# Designing a nanobody against a DUF2158 protein

The target is a small DUF2158 domain-containing protein from Burkholderiaceae, or possibly one domain of it.

Target sequence: MTATTSQQEQQGDIVPHTTPYQTGDVFRLKSGGRPMTATWVGPVAFAPGIWLICEWFDASGKPQQGMFDAATLEPIVHA

Starting nanobody: DVQLQASGGGSVQAGGSLRLSCVASQNIDSLLAMGWYRQVPGSQRERVALIAGGNTDYAGSVEGRFTISRDNAKNSIYLQMNNLKPEDSAVYYCRAYTPESYWGQGTQVTVSS

This is the structural model for those sequences.
Amino acid sequence: MTATTSQQEQQGDIVPHTTPYQTGDVFRLKSGGRPMTATWVGPVAFAPGIWLICEWFDASGKPQQGMFDAATLEPIVHA
Amino acid sequence: DVQLQASGGGSVQAGGSLRLSCVASQNIDSLLAMGWYRQVPGSQRERVALIAGGNTDYAGSVEGRFTISRDNAKNSIYLQMNNLKPEDSAVYYCRAYTPESYWGQGTQVTVSS
């Protein structure tokens, strides 16, 4: 099922995207780990690439945050 | 590890101003980003301001009233807080990001009406 989701013009197929990383998206580390929600996306000082601040809850239910190179993350596909 | 020391909190009347400072233990030129967070009892810490890559970002509730800045020579960032409101009362924390992140100790800001 590619759709690709909530389609607007055509199937499903072509939805214009200007950035692949958006606040509200969910990721995990490629090395493994729990899901994390992006709350900030942008460049940083002194390092290349796109970086994210992500939030998650630890095992005791406390909120946590970290900053991650987008290259270390993979998106979590719904369903 | 990065050690951070925040200061400048205190009590002011609504409409007043405060300036928070945060000094880092290493050259802030090597850090990815720095920022200020705040927490009221019973709530999560929320990001108030971030400075990264020459850019700044603010929570909507403080935009136009708070300004984050950095001084590389002093290894410091600052948060200038103007037109303070009672809802700005919180413990404010400085944070620095390498690939890991580090917190400073909090400094209390209390705004009385």
């Amino acid at each position: 099922m590619t759709a690709t989701t909530s389609q607007q013009e055509q199937q499903g197929d072509i939805v214009p995207h200007t950035t692949p990383y958006q606040t509200g998206d969910v990721f995990r580390l490629k090395s493994g780990g729990r899901p994390m929600t992006a709350t900030w996306v942008g460049p940083v000082a002194f390092a290349p690439g796109i970086w994210l601040i992500c939030e998650w809850f630890d095992a005791s239910g406390k909120p946590q945050q970290g900053m991650f190179d987008a290259a270390t993350l993979e998106p979590i596909v719904h369903a | 590890d990065v050690q951070l020391q925040a200061s400048g909190g205190g009590s002011v009347q609504a409409g007043g101003s405060l300036r928070l400072s945060c000094v880092a233990s290493q050259n802030i030129d090597s850090l990815l980003a720095m920022g200020w967070y705040r927490q009221v009892p019973g709530s999560q810490r929320e990001r108030v301001a971030l400075i990264a890559g020459g850019n700044t970002d603010y929570a909507g509730s403080v935009e136009g009233r708070f300004t984050i800045s950095r001084d590389n020579a002093k290894n410091s960032i600052y948060l200038q807080m103007n037109n303070l409101k009672p809802e700005d009362s919180a413990v404010y924390y400085c944070r620095a990001y390498t690939p890991e992140s580090y917190w400073g100790q909090g400094t209390q800001v209390t705004v009385s009406s």

The site combines target strand residues, notably Trp40, Trp51, Ile53, Gln65 and Met67, with a loop running from Pro43 to Ala47. Numbering is sequential along each chain and follows no antibody scheme. The structures and binding effects described here are plausible, but they come from computation rather than measurement.

Each trial mutates the incumbent, the best nanobody so far, and is compared with it.

## Trial 1: leucine 31 to glycine

Leu31, in the binder's CDR1 loop, only grazes target Ala45 and Phe46. The variant is predicted to bind more weakly and is dropped. It has no reliable modelled pose, but glycine's flexibility may loosen the loop.

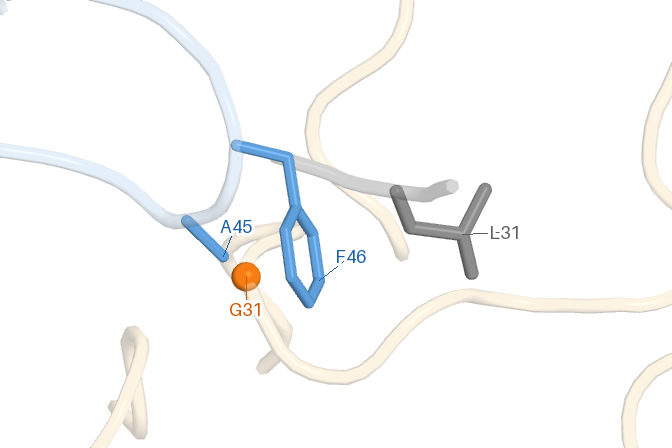
Leucine 31 to glycine, overlaid on the incumbent's pose, with the old side chain gray, the new residue orange and target Ala45 and Phe46 blue. These views use one predicted model apiece and draw its polar contacts as dashes; the text follows the consensus of the predictions, so the two can differ.

## Trial 2: isoleucine 28 to leucine, leucine 32 to isoleucine

In CDR1, Ile28 brushes target Phe46, while Leu32 nestles against target Val44, Trp51 and Met67 and shares a backbone hydrogen bond with Ala45. Predicted affinity is lower, and the incumbent stays. The variant cannot be placed with confidence. Branching near the backbone may suit position 32 poorly, though either mutation could be responsible.

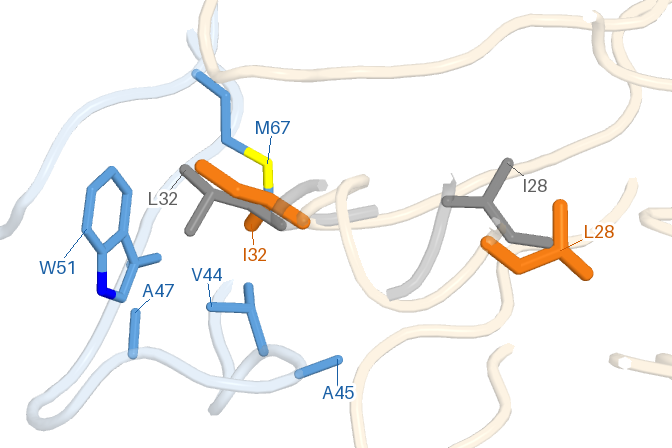
Leucine 32 to isoleucine and isoleucine 28 to leucine, with target Val44, Ala45, Ala47, Trp51 and Met67.

## Trial 3: leucine 31 to isoleucine

Binder Leu31 lies at the fringe of the site, by target Ala45 and Phe46. This variant is predicted to bind more tightly and becomes the incumbent. Ile31 touches the same residues just as lightly, but binder Pro99 in CDR3 now meets target Trp51. The benefit may be indirect, through loop shape or the seating of the binder.

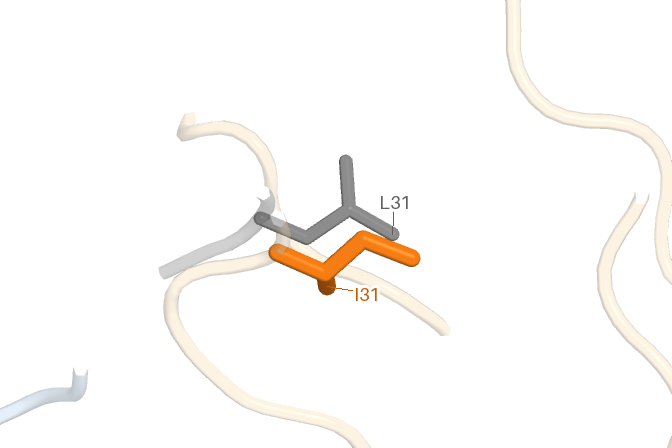
Leucine 31 to isoleucine, with no target residue near enough to draw.

## Trial 4: tyrosine 97 to tryptophan

Tyr97, in CDR3, rests on target Ile53 and Met67 and hydrogen bonds to Gln65. The mutation is computed to be strongly favorable and is carried forward.

Trp97 loses that hydrogen bond but covers target Ile53, Gln65, Gly66 and Met67. Elsewhere, binder Ala33 and Tyr37 lose their packing against target Met67 and Gln65 respectively, and binder Arg95 loses its hydrogen bond to the Gln65 backbone. The broad indole ring probably buries enough of the strand surface to outweigh these losses.

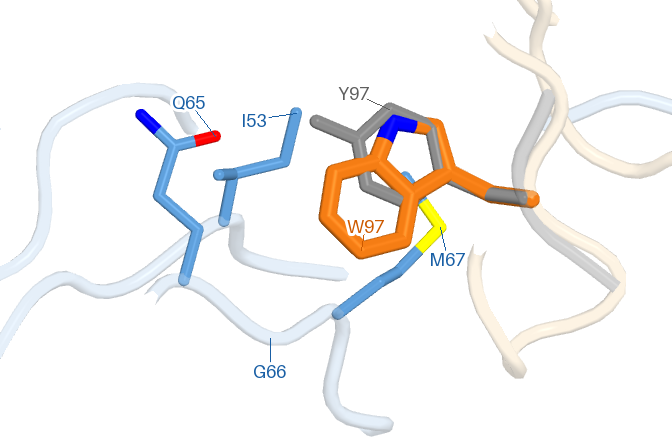
Tyrosine 97 to tryptophan, with target Ile53, Gln65, Gly66 and Met67.

## Trial 5: serine 30 to arginine, asparagine 55 to aspartate

Ser30 in CDR1 and Asn55 in CDR2 make only glancing contact with target Phe46 and Pro43, respectively. Predicted affinity is higher, so both mutations are kept. Arg30 now lies against Phe46, taking over from binder Asp29, and Asp55 settles against Pro43. Arginine's long side chain can cover an aromatic ring, but the gain could come from either position.

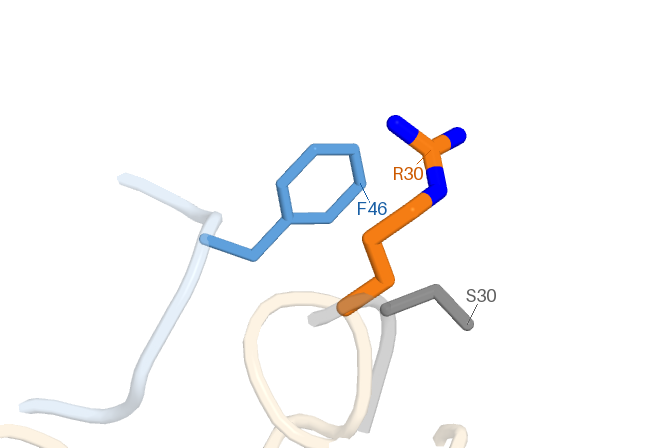
Serine 30 to arginine, with target Phe46.

## Trial 6: leucine 50 to proline

Leu50, in CDR2, bridges target Trp40 and Ile53. The proline variant is predicted to bind much more weakly and is discarded. No dependable pose emerges. Proline has less reach and no backbone amide hydrogen, so it may both uncover this hydrophobic patch and disturb the binder's own strand.

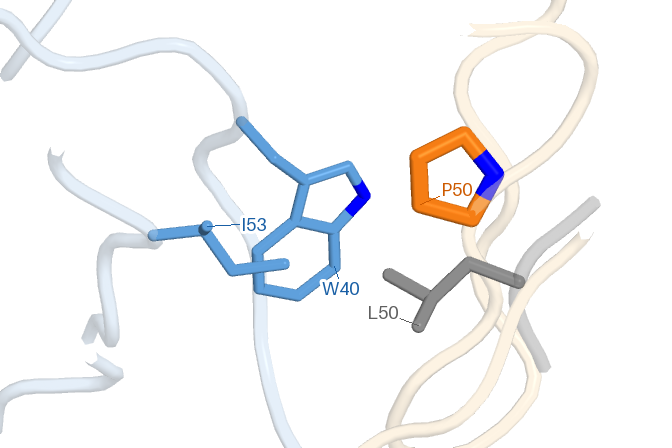
Leucine 50 to proline, with target Trp40 and Ile53.

## Trial 7: leucine 32 to glutamate, glycine 53 to aspartate

Binder Leu32 sits among target Val44, Trp51 and Met67, and Gly53 in CDR2 skims target Pro43, Val44 and Ala45. The pair is computed to be strongly unfavorable and is not kept. The pose is uncertain, but placing carboxylates against nonpolar surface is probably costly at either position.

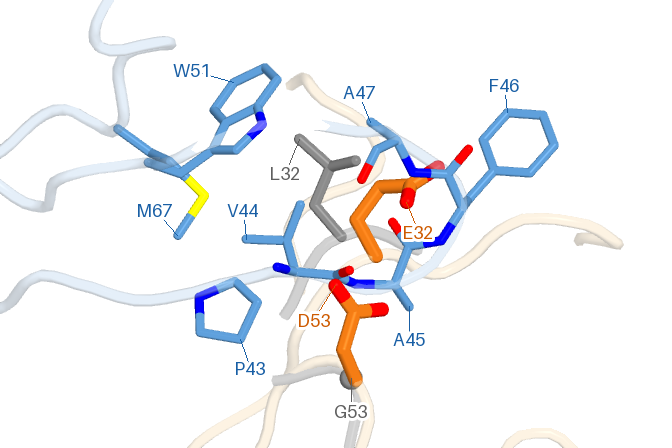
Leucine 32 to glutamate and glycine 53 to aspartate, overlaid on the incumbent's pose, with target Pro43 through Ala47, Trp51 and Met67.

## Trial 8: leucine 32 to phenylalanine

Here binder Leu32, next to target Val44, Trp51 and Met67, changes alone. Predicted affinity is much lower, and leucine stays. Phe32 retains those contacts and the backbone bond to target Ala45, and even adds Ala47, so the contacts do not explain the result. The larger, rigid ring may fit only with strain.

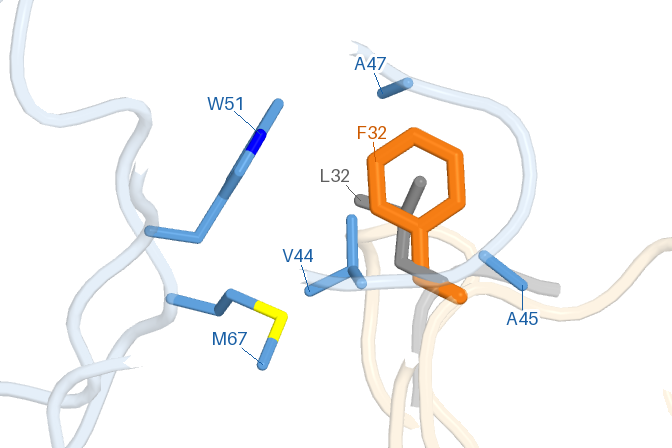
Leucine 32 to phenylalanine, with target Val44, Ala45, Ala47, Trp51 and Met67.

## Trial 9: leucine 32 to threonine, glycine 53 to aspartate

Binder Leu32 contacts the target's Val44, Trp51 and Met67 cluster, while binder Gly53 borders the target loop. The variant is predicted to bind far more weakly and is set aside. Without a trustworthy pose, we can only infer that threonine is too short and polar, that aspartate suits the loop poorly, or both.

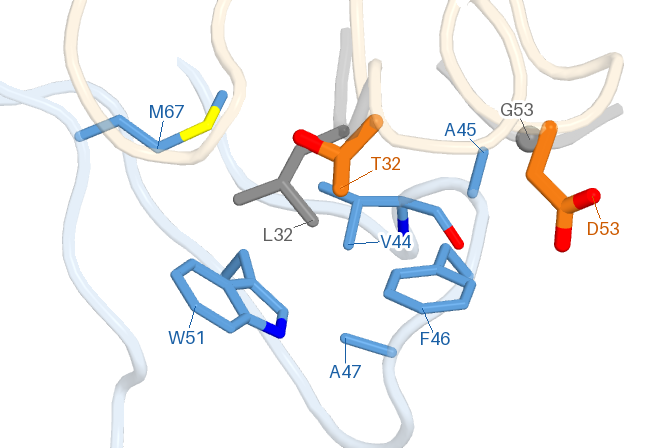
Leucine 32 to threonine and glycine 53 to aspartate, overlaid on the incumbent's pose, with target Val44 through Ala47, Trp51 and Met67.

## Trial 10: aspartate 29 to glutamate

Asp29, in CDR1, now only brushes target Ala45 and Phe46. Predicted affinity is essentially unchanged, and the incumbent stands. Glu29 is equally peripheral, so its extra length apparently adds little.

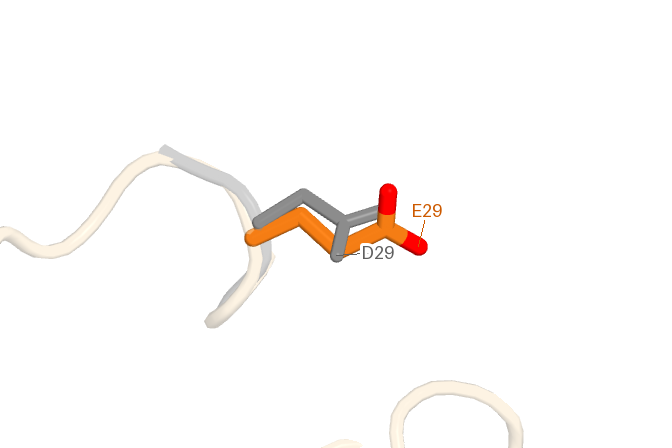
Aspartate 29 to glutamate, with no target residue within drawing range.

## Trial 11: arginine 30 to tyrosine

Binder Arg30 leans on target Phe46. The mutation is computed to be about neutral, and arginine is retained. Tyr30 covers the same ring, which suggests that this contact depends more on side-chain surface than on positive charge.

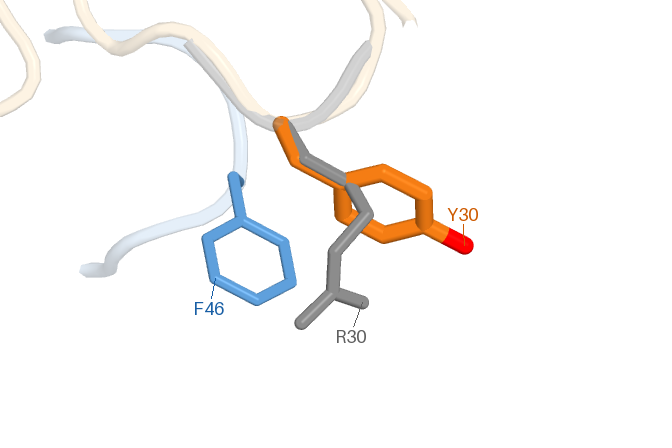
Arginine 30 to tyrosine, with target Phe46.

## Trial 12: isoleucine 31 to phenylalanine, glycine 53 to alanine

Binder Ile31 grazes target Ala45, and binder Gly53 skims Pro43, Val44 and Ala45. Together the mutations are computed to be unfavorable, and neither is kept. Phe31 remains marginal, while Ala53 presses on Pro43 and Val44 and binder Asp55 loses its packing with Pro43. The added methyl may nudge CDR2 aside, although losing Ile31 could also account for the result.

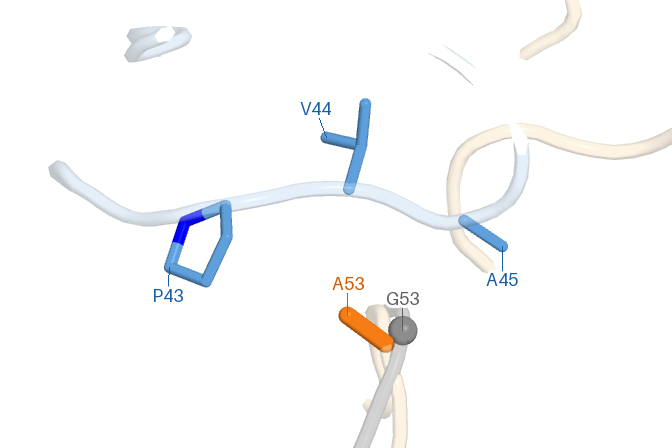
Glycine 53 to alanine, with target Pro43, Val44 and Ala45.

## Trial 13: tryptophan 97 to valine

Binder Trp97 spans target Ile53, Gln65, Gly66 and Met67. With valine, predicted affinity is far lower, so tryptophan stays. The complex cannot be modelled confidently, but valine is presumably much too small to cover this surface.

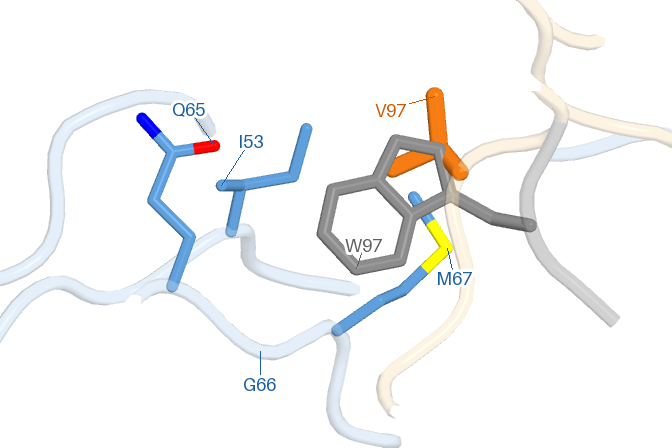
Tryptophan 97 to valine, overlaid on the incumbent's pose, with target Ile53, Gln65, Gly66 and Met67.

## Trial 14: leucine 50 to phenylalanine, aspartate 57 to threonine

Both CDR2 residues lie against target Trp40, and Leu50 also reaches target Ile53. The variant is predicted to bind more weakly and is rejected. Phe50 keeps leucine's partners, whereas Thr57 scarcely reaches Trp40. Crowding at position 50 or reduced contact at position 57 could explain the loss.

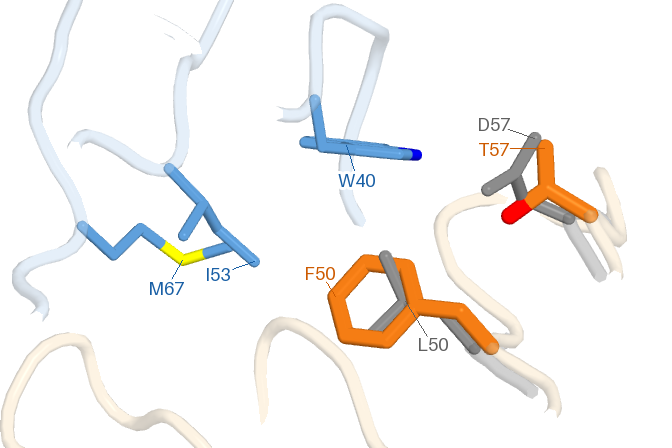
Leucine 50 to phenylalanine and aspartate 57 to threonine, with target Trp40, Ile53 and Met67.

## Trial 15: leucine 32 to valine

Binder Leu32 occupies the space between target Val44, Trp51 and Met67. Valine is computed to be strongly unfavorable and is not adopted. It yields no reliable pose and may be too short. Since the larger phenylalanine also fares badly, this spot seems to need a particular shape as well as hydrophobicity.

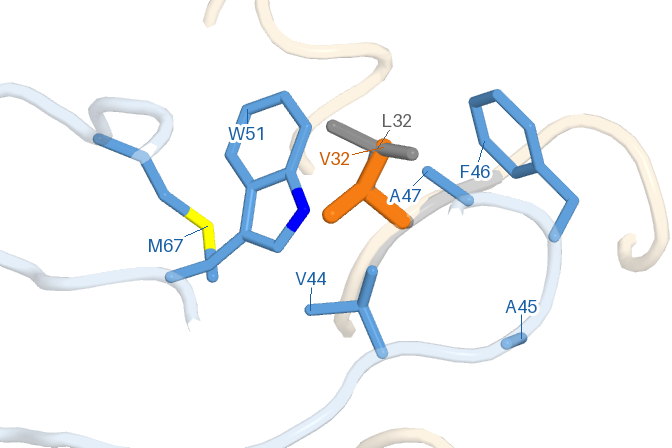
Leucine 32 to valine, with target Val44 through Ala47, Trp51 and Met67.

## Trial 16: tryptophan 97 to phenylalanine

The indole of binder Trp97 lies across target Ile53 and Gln65 through Met67. Predicted affinity is lower with phenylalanine, and the incumbent remains. Phe97 holds Ile53 and Met67 but no longer covers Gln65 and Gly66. Taken with tyrosine and valine, this suggests that ring area matters here.

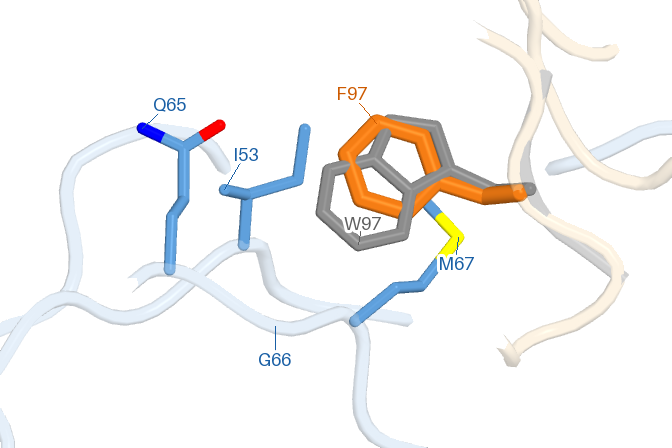
Tryptophan 97 to phenylalanine, with target Ile53, Gln65, Gly66 and Met67.

## Trial 17: aspartate 29 to serine

Binder Asp29 sits at the rim, near target Ala45 and Phe46. The variant is predicted to bind about as tightly, so aspartate stays. Ser29 makes the same faint contacts, implying that the negative charge is dispensable.

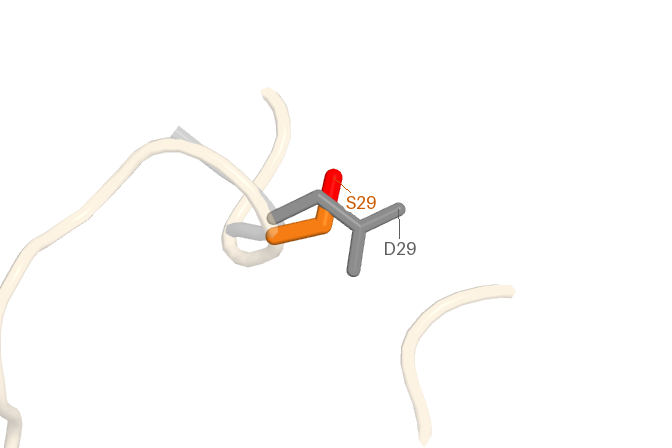
Aspartate 29 to serine, with no target residue close enough to show.

## Trial 18: isoleucine 31 to leucine

This mutation restores the starting residue where binder Ile31 lightly touches target Ala45. It is computed to be unfavorable, and isoleucine is retained. Leu31 grazes Ala45 and Phe46, and binder Tyr37 regains its packing against target Gln65. These contacts do not explain the loss, but the result agrees with trial 3 and may reflect an effect on CDR1 shape.

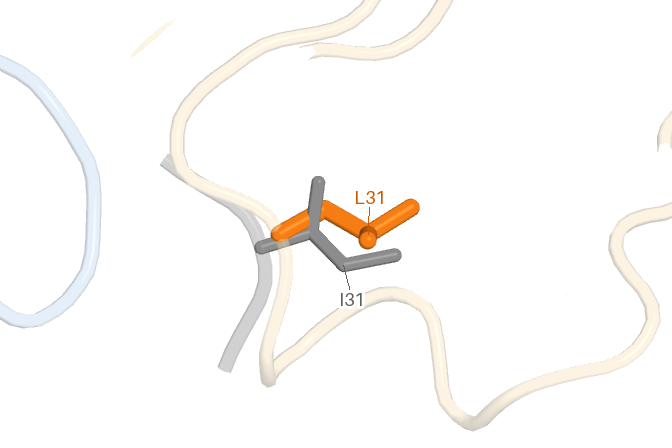
Isoleucine 31 to leucine, with no target residue near enough to appear.

## The final design

The best design is the incumbent from trial 5: DVQLQASGGGSVQAGGSLRLSCVASQNIDRILAMGWYRQVPGSQRERVALIAGGDTDYAGSVEGRFTISRDNAKNSIYLQMNNLKPEDSAVYYCRAWTPESYWGQGTQVTVSS

It carries serine 30 to arginine, leucine 31 to isoleucine, asparagine 55 to aspartate and tyrosine 97 to tryptophan. It is predicted to bind much more tightly than the starting nanobody, with moderate confidence in the modelled interface.

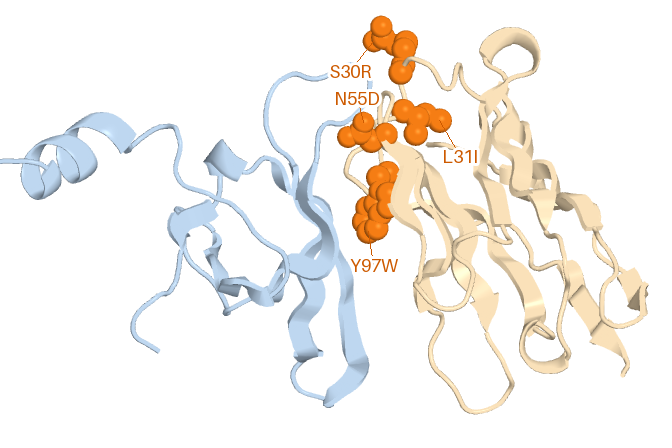
The final complex, with the target pale blue, the binder pale orange and the side chains that differ from the start as orange spheres.

## What this target wants from a binder

The predictions favor a closely fitted hydrophobic center. Binder position 97 does best with tryptophan, whose broad ring covers target Ile53 and Gln65 through Met67. Position 32 favors leucine among target Val44, Trp51 and Met67, with its backbone bonded to Ala45. Binder Leu50, Ala52 and Asp57 cover target Trp40, while binder Tyr37 and Arg95 supply hydrogen bonds to target Gln65.

At the rim, the predictions favor isoleucine at binder position 31, and arginine or tyrosine at position 30 against target Phe46, in combination with binder Asp55 against target Pro43. Position 29 accepts aspartate, glutamate or serine.

The predictions argue against smaller side chains at position 97, proline at position 50 and every tested replacement for Leu32. Keeping binder Gly53 is the cautious choice, although its replacements are tested only alongside other mutations.